# Side-chain choices for a minibinder against a LytTR-type domain

How can a helical binder cover exposed aromatic rings while also satisfying the lysines and backbone polar groups beside them? That was the problem posed by this loop-rich site on an HTH LytTR-type domain-containing protein from Paenibacillus. All structures and binding effects described here were computed, and none was measured.

Target sequence: MEELIQMQYLTVSRDIEGESGIVNLRVHDILFMEFSIPADRVVVHTMEEQFYMNGTLKYWSGMLNTSGYTFRNVDRNLVNVDRIMLIDSVYKKAYFEPEIHKGSKCCTMAFKRYNKIKEELLAYNPGILIV

Starting binder, 94 residues: GVSLEEIRDFAGEMMDVVQELVAKGLSAEPLEELYKEQGASFTKEERQIHLSAIELYKTDPNAAIEMNKLLIAAKTEQEALAVIEKYRILAGVN

Structure prediction before any mutation:
Amino acid sequence: MEELIQMQYLTVSRDIEGESGIVNLRVHDILFMEFSIPADRVVVHTMEEQFYMNGTLKYWSGMLNTSGYTFRNVDRNLVNVDRIMLIDSVYKKAYFEPEIHKGSKCCTMAFKRYNKIKEELLAYNPGILIV
Amino acid sequence: GVSLEEIRDFAGEMMDVVQELVAKGLSAEPLEELYKEQGASFTKEERQIHLSAIELYKTDPNAAIEMNKLLIAAKTEQEALAVIEKYRILAGVN
């Protein structure tokens, strides 16, 4: 059952106009999604690159959460909570890898909402390391 | 205006960051970066608290902690505003 859930895919493109062709992206590989006003697209982030698709974060949140994944709002990002590994309590950032370096992808948590967001994320994923 | 509870919550978050900076031996730079990134979304009072914390931390981190302790302990909005003004002056924030 878990392997079948991890094999679900979204259809995305590497560019905002769709000219690079079709990419089938494993939902499990998604770190977070955000809406880009300039691109007029949802931007989908994986560990090493980003992709584009249509729709709204609300729509994708509904579809993903009813399909067996846990995606939660972290301010303006829709985040795959199972992929969060570390939260930096000083800079208020969620990271998706255990060792942070320049260029590590992250999602910023609003200063005023940090404790609420952190507690929600820990409730879904108790394995997150708080540093 | 901002409510007393909002000031207390903000001061709580600020005190946690200041204490973490002290514990890790870090400069005020993380507070400066947080303000640059998020300060436009703060109320006037919250901006004054944040800017004061930055300047106080540079000279005496204990003063930044004390400001936020007094804000957390404030029982009225008037008391909280008086603390904000006192520490704004001490920090040299306009």

Each variant was compared with the reference, meaning the best design up to that point, beginning with the starting binder.

## Variant 1: M to L at position 15, L to I at 34, F to Y at 42

In the starting binder, L34 on helix 2 lay against target Y91, K92 and F111. Loop residue F42 also met target F111, while M15 on helix 1 had no steady target partner.

Together, the mutations were expected to enhance affinity, and this variant became the reference. I34 kept only the contact with target F111, Y42 grazed that ring, and L15 stayed out of the interface. Elsewhere, binder V17 reached target F111 and binder E20 hydrogen-bonded to target S89. The helices may have settled more favorably, but no single mutation could be credited.

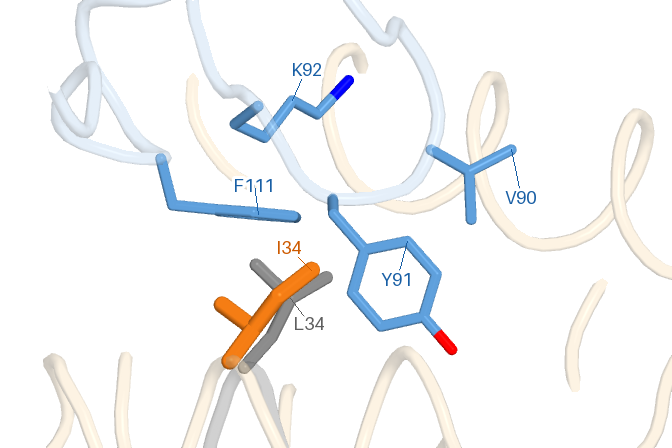
L to I at position 34 beside target V90, Y91, K92 and F111, with the old side chain gray, the new one orange and target residues blue. Throughout, dashed lines are the polar contacts of just the one model drawn; the text goes by what most predictions agree on, which may be fewer bonds.

## Variant 2: Q to H at position 38

Binder Q38, on helix 2, hydrogen-bonded to the backbone of target M109 and F111 and rested against A110 and F111.

With histidine there, predicted affinity fell. H38 still touched target A110 and F111 but made neither backbone bond. A glutamine amide can donate and accept hydrogen bonds at the end of a flexible arm, and the ring probably could not match that geometry.

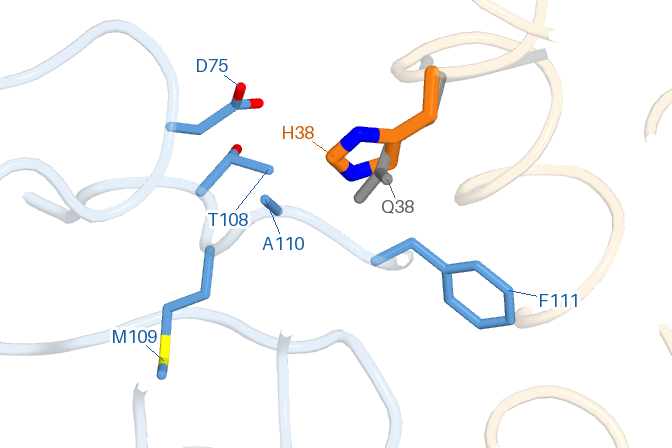
Q to H at position 38 near target T108, M109, A110 and F111.

## Variant 3: K to Y at position 24, E to D at 37, E to W at 46

Binder K24 only brushed target V90 and V131. E37 formed a salt bridge with target K93 and a hydrogen bond with T108, while E46 on helix 3 paired with target K112.

This variant was expected to be a far weaker binder and was set aside. It could not be placed reliably on the target, so there were no new contacts to interpret. Shortening one acid and replacing another with a bulky ring may have disrupted both lysine pairings.

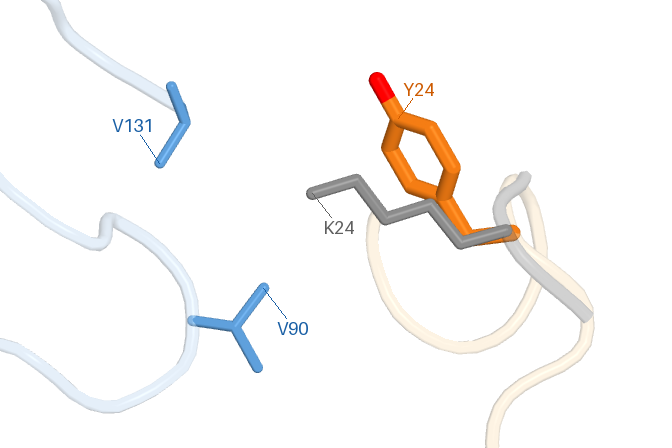
K to Y at position 24 with target V90 and V131.

## Variant 4: F to Y at position 10, E to Q at 13, E to K at 33

On helix 1, binder F10 and E13 both touched target F111 and K112, and E13 hydrogen-bonded to the side chain and backbone of target N115. Binder E33 leaned on target Y91.

The combination was expected to reduce affinity. Y10 and K33 kept their predecessors' partners, but Q13 lost target K112 and the bond to the N115 backbone. Binder E37 also let go of target T108. A neutral amide may have anchored less well than the carboxylate at position 13, though that mutation was not isolated.

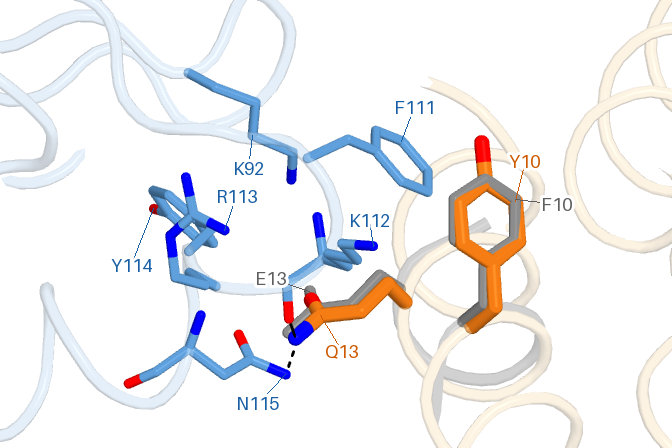
E to Q at position 13 and F to Y at position 10 near target F111, K112 and N115.

## Variant 5: E to Q at position 33

This mutation removed the charge from binder E33, which lay against target Y91, while roughly preserving its shape.

Predicted affinity rose, and Q33 was carried forward. It still rested on target Y91, and new hydrogen bonds joined binder E29 to that tyrosine and binder E13 to the backbone of target Y114. Binder E37 lost its hold on target T108. A neutral amide is generally cheaper to shield from water than a carboxylate, which may have helped beside the ring.

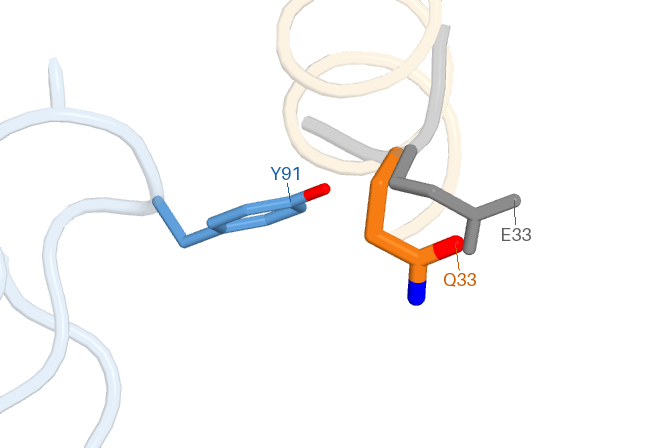
E to Q at position 33 beside target Y91.

## Variant 6: D to Y at position 9, E to S at 20, E to D at 46

Binder D9 scarcely reached target K116. E20 hydrogen-bonded to target S89 and touched V90, and E46 held its salt bridge with target K112.

Predicted affinity fell sharply, so the reference stood. Y9 found target K112, but S20 and D46 only skimmed target V90 and K112, respectively, giving up the hydrogen bond and salt bridge. Lost reach was a plausible cause, although the individual effects could not be separated.

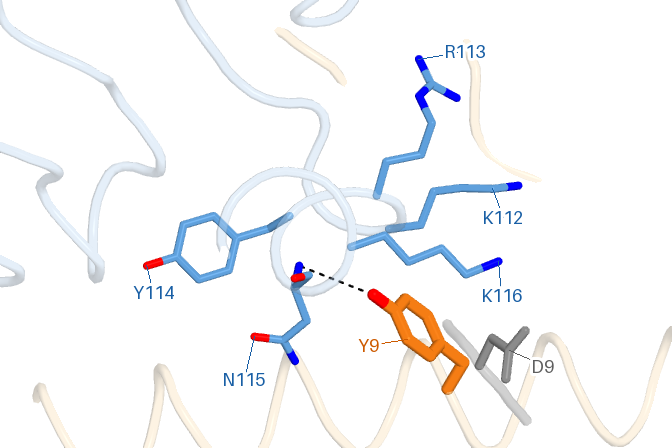
D to Y at position 9 near target K112, N115 and K116.

## Variant 7: K to F at position 24

Binder K24, replaced here by an aromatic residue, rested on target V90 in the reference.

Predicted affinity was essentially unchanged, and lysine was retained. F24 made no lasting contact with the target, which suggested that this peripheral position contributed little.

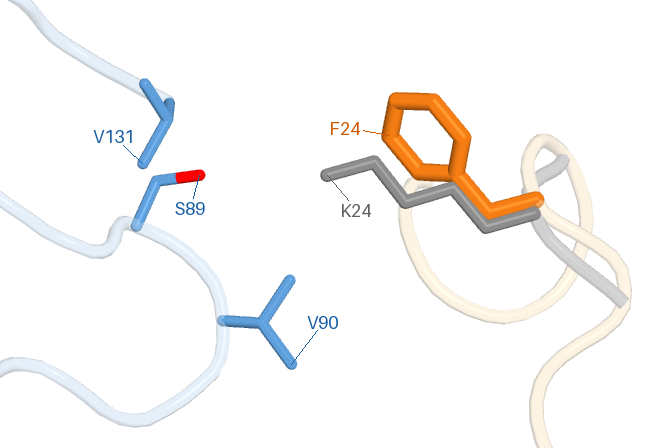
K to F at position 24 with target S89, V90 and V131.

## Variant 8: E to D at position 29, E to M at 37, Q to H at 38

Along binder helix 2, E29 touched and hydrogen-bonded to target Y91, E37 paired with target K93, and Q38 held the backbone of target M109 and F111.

These mutations were expected to reduce affinity greatly. D29 kept its hydrogen bond, but M37 traded the salt bridge for contact with target T108, and H38 merely touched target F111. Histidine had already been unfavorable alone, and losing the charge pair may have added to the cost.

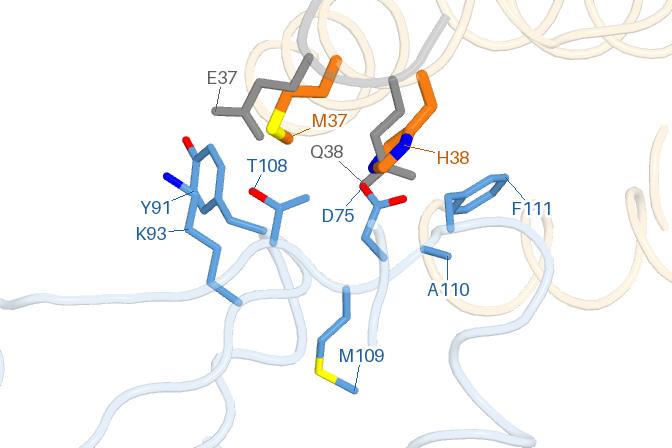
Q to H at position 38 and E to M at position 37 near target K93, T108, M109 and F111.

## Variant 9: V to S at position 17

Binder V17, on helix 1, made only glancing contact with target K92 and F111.

The serine variant was expected to be a stronger binder and became the reference. S17 sat against target F111 and hydrogen-bonded to K92, while binder E20 added packing against target S89. The smaller, unbranched side chain may have fitted better, so the new hydrogen bond was not necessarily the cause.

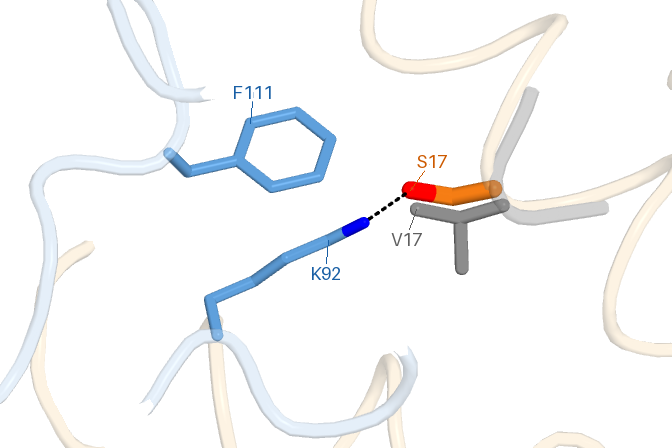
V to S at position 17 beside target K92 and F111.

## Variant 10: E to T at position 13, E to V at 20, K to Y at 24

Binder E13 hydrogen-bonded to the backbone of target Y114 and N115 and to the N115 side chain. E20 engaged target S89 and V90, and K24 also touched that valine.

A steep fall in predicted affinity followed. The binder shifted on the target, with T13 lacking any steady partner and V20 hardly reaching target V90, although Y24 lay against it. Removing both glutamates probably deprived helix 1 of its main polar anchors.

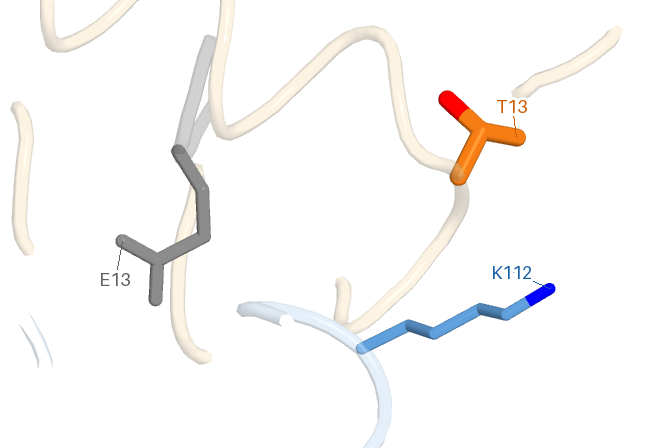
E to T at position 13 near target K112, with the old binder overlaid on the new pose.

## Variant 11: E to R at position 29

This mutation reversed the charge of binder E29, which lay against target Y91 and hydrogen-bonded to it.

Arginine was expected to reduce affinity severely. No dependable binding arrangement emerged, so contacts could not explain the result. One possibility was that a long, positive side chain was poorly tolerated near a target segment carrying K92 and K93.

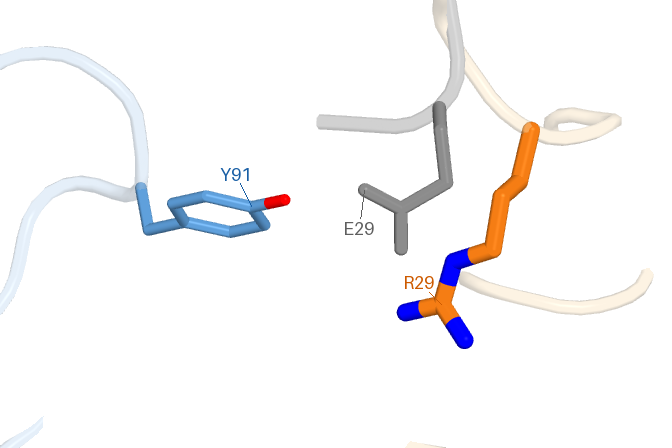
E to R at position 29 near target Y91, with the variant overlaid on the earlier design's pose.

## Variant 12: E to I at position 13

Besides its hydrogen bonds to target Y114 and N115, binder E13 lay along target F111 and K112.

The isoleucine variant was expected to be a weaker binder. I13 preserved the contacts with target F111 and K112 but lost the hydrogen bonds, and binder D16 lost its own bond to target N115. Nonpolar contact apparently could not replace a carboxylate accepting hydrogen bonds from the backbone.

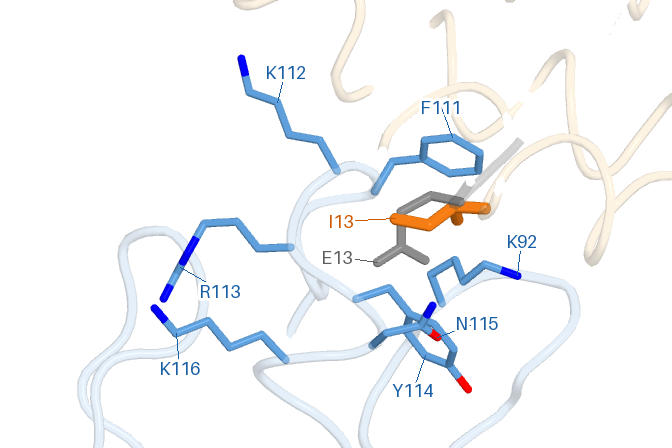
E to I at position 13 near target F111, K112, Y114 and N115.

## Variant 13: Y to F at position 42

Binder Y42 lightly touched target F111 and K112, and removing its hydroxyl restored the starting residue.

Predicted affinity held about level, so the reference kept tyrosine. F42 made fuller contact with both target residues, while binder S17 lost contact with target F111. Either ring seemed adequate, hinting that the gain in variant 1 came from its other mutations.

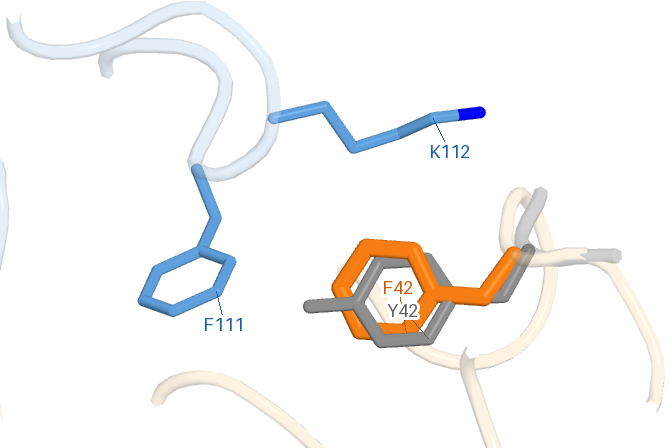
Y to F at position 42 beside target F111 and K112.

## Variant 14: D to Y at position 16, S to D at 17, Q to N at 38

Binder D16 hydrogen-bonded to target N115, S17 to target K92, and Q38 to the backbone of target M109 and F111.

The result was expected to be a much weaker binder. D17 gained a salt bridge with target K92, but Y16 found no stable partner. N38, a methylene shorter than glutamine, bonded to the backbone of target F111 but no longer to M109, and binder E13 lost target Y114. Together, these losses probably outweighed the new charge pair.

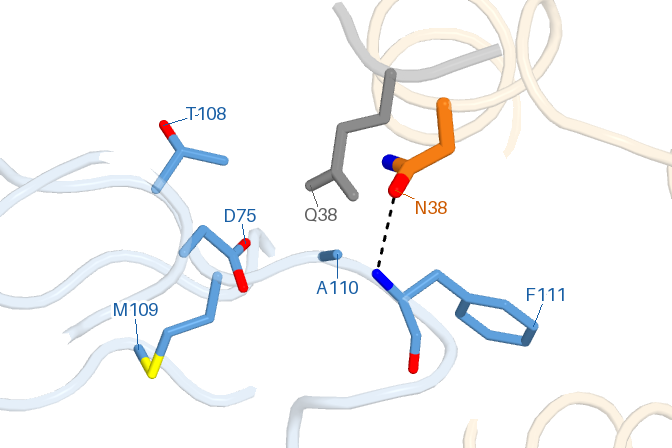
Q to N at position 38 near target T108, M109, A110 and F111.

## Variant 15: S to A at position 17

Binder S17 touched target F111, and the hydroxyl removed here hydrogen-bonded to target K92.

The mutation was expected to leave affinity about the same, and serine stayed. A17 retained the contact with target F111 without the hydrogen bond. Small size therefore looked like the better explanation for serine's advantage over valine.

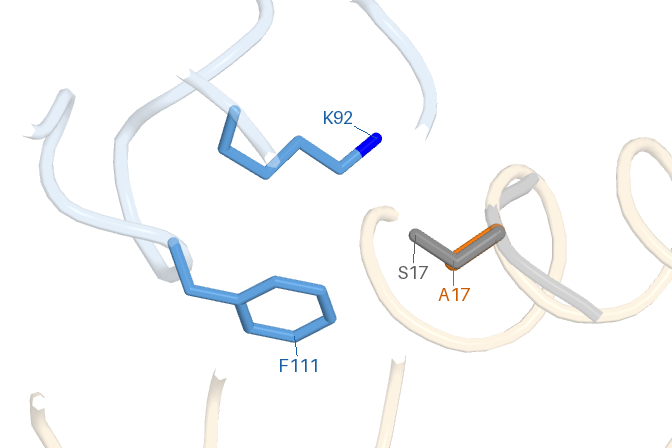
S to A at position 17 beside target K92 and F111.

## Variant 16: I to Y at position 34

In the reference, binder I34 nestled among target Y91, K92 and F111.

Predicted affinity fell a long way with tyrosine. Y34 kept those neighbors and even hydrogen-bonded to the backbone of target Y91 and K92. However, binder E37 lost its salt bridge with target K93, and Q38 lost packing against target T108 and F111. The large ring likely made its own contacts at the expense of others along helix 2.

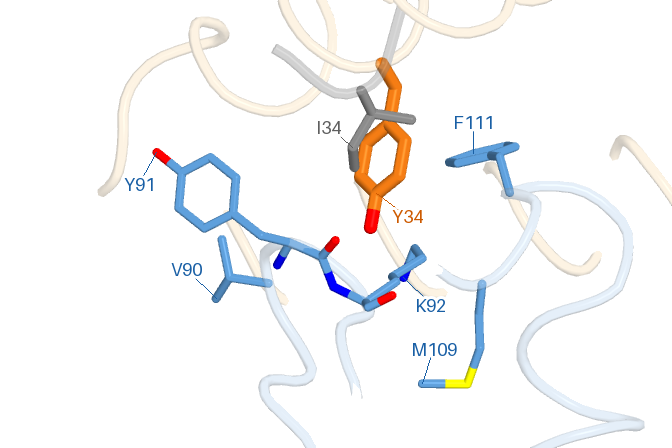
I to Y at position 34 near target Y91, K92, M109 and F111.

## The final design

Variant 9 was the best overall and was expected to be a far stronger binder than the starting design. It carried M to L at position 15, V to S at 17, E to Q at 33, L to I at 34 and F to Y at 42.

Final binder: GVSLEEIRDFAGEMLDSVQELVAKGLSAEPLEQIYKEQGASYTKEERQIHLSAIELYKTDPNAAIEMNKLLIAAKTEQEALAVIEKYRILAGVN

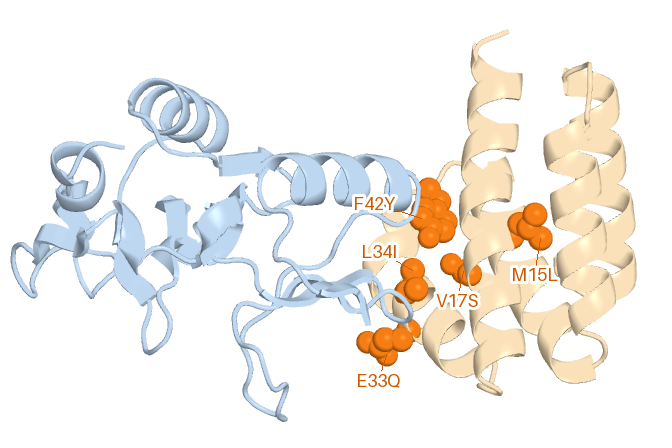
The whole final complex, with the target pale blue, the binder pale orange and side chains that differ from the start as orange spheres.

## What this target wants from a binder

The predictions favored a snug cover over target F111, supplied by binder F10, M14 and I34, with a small serine or alanine at position 17. Polar side chains with enough reach flanked that cover: glutamate at 13 for target Y114 and N115, and glutamine at 38 for the backbone of target M109 and F111. Beside target Y91, the favored pair was glutamate at 29 and neutral glutamine at 33.

Glutamates at binder positions 20, 37 and 46, facing target S89, K93 and K112, also seemed worth keeping, although they were only changed in combinations. Positions 24 and 42 both tolerated phenylalanine.

The predictions disfavored arginine at 29, tyrosine at 34, isoleucine at 13 and histidine at 38, along with combinations that shortened the polar anchors. An added hydrogen bond or salt bridge did not raise predicted affinity when the anchor at 13 or 38 was disturbed along with it.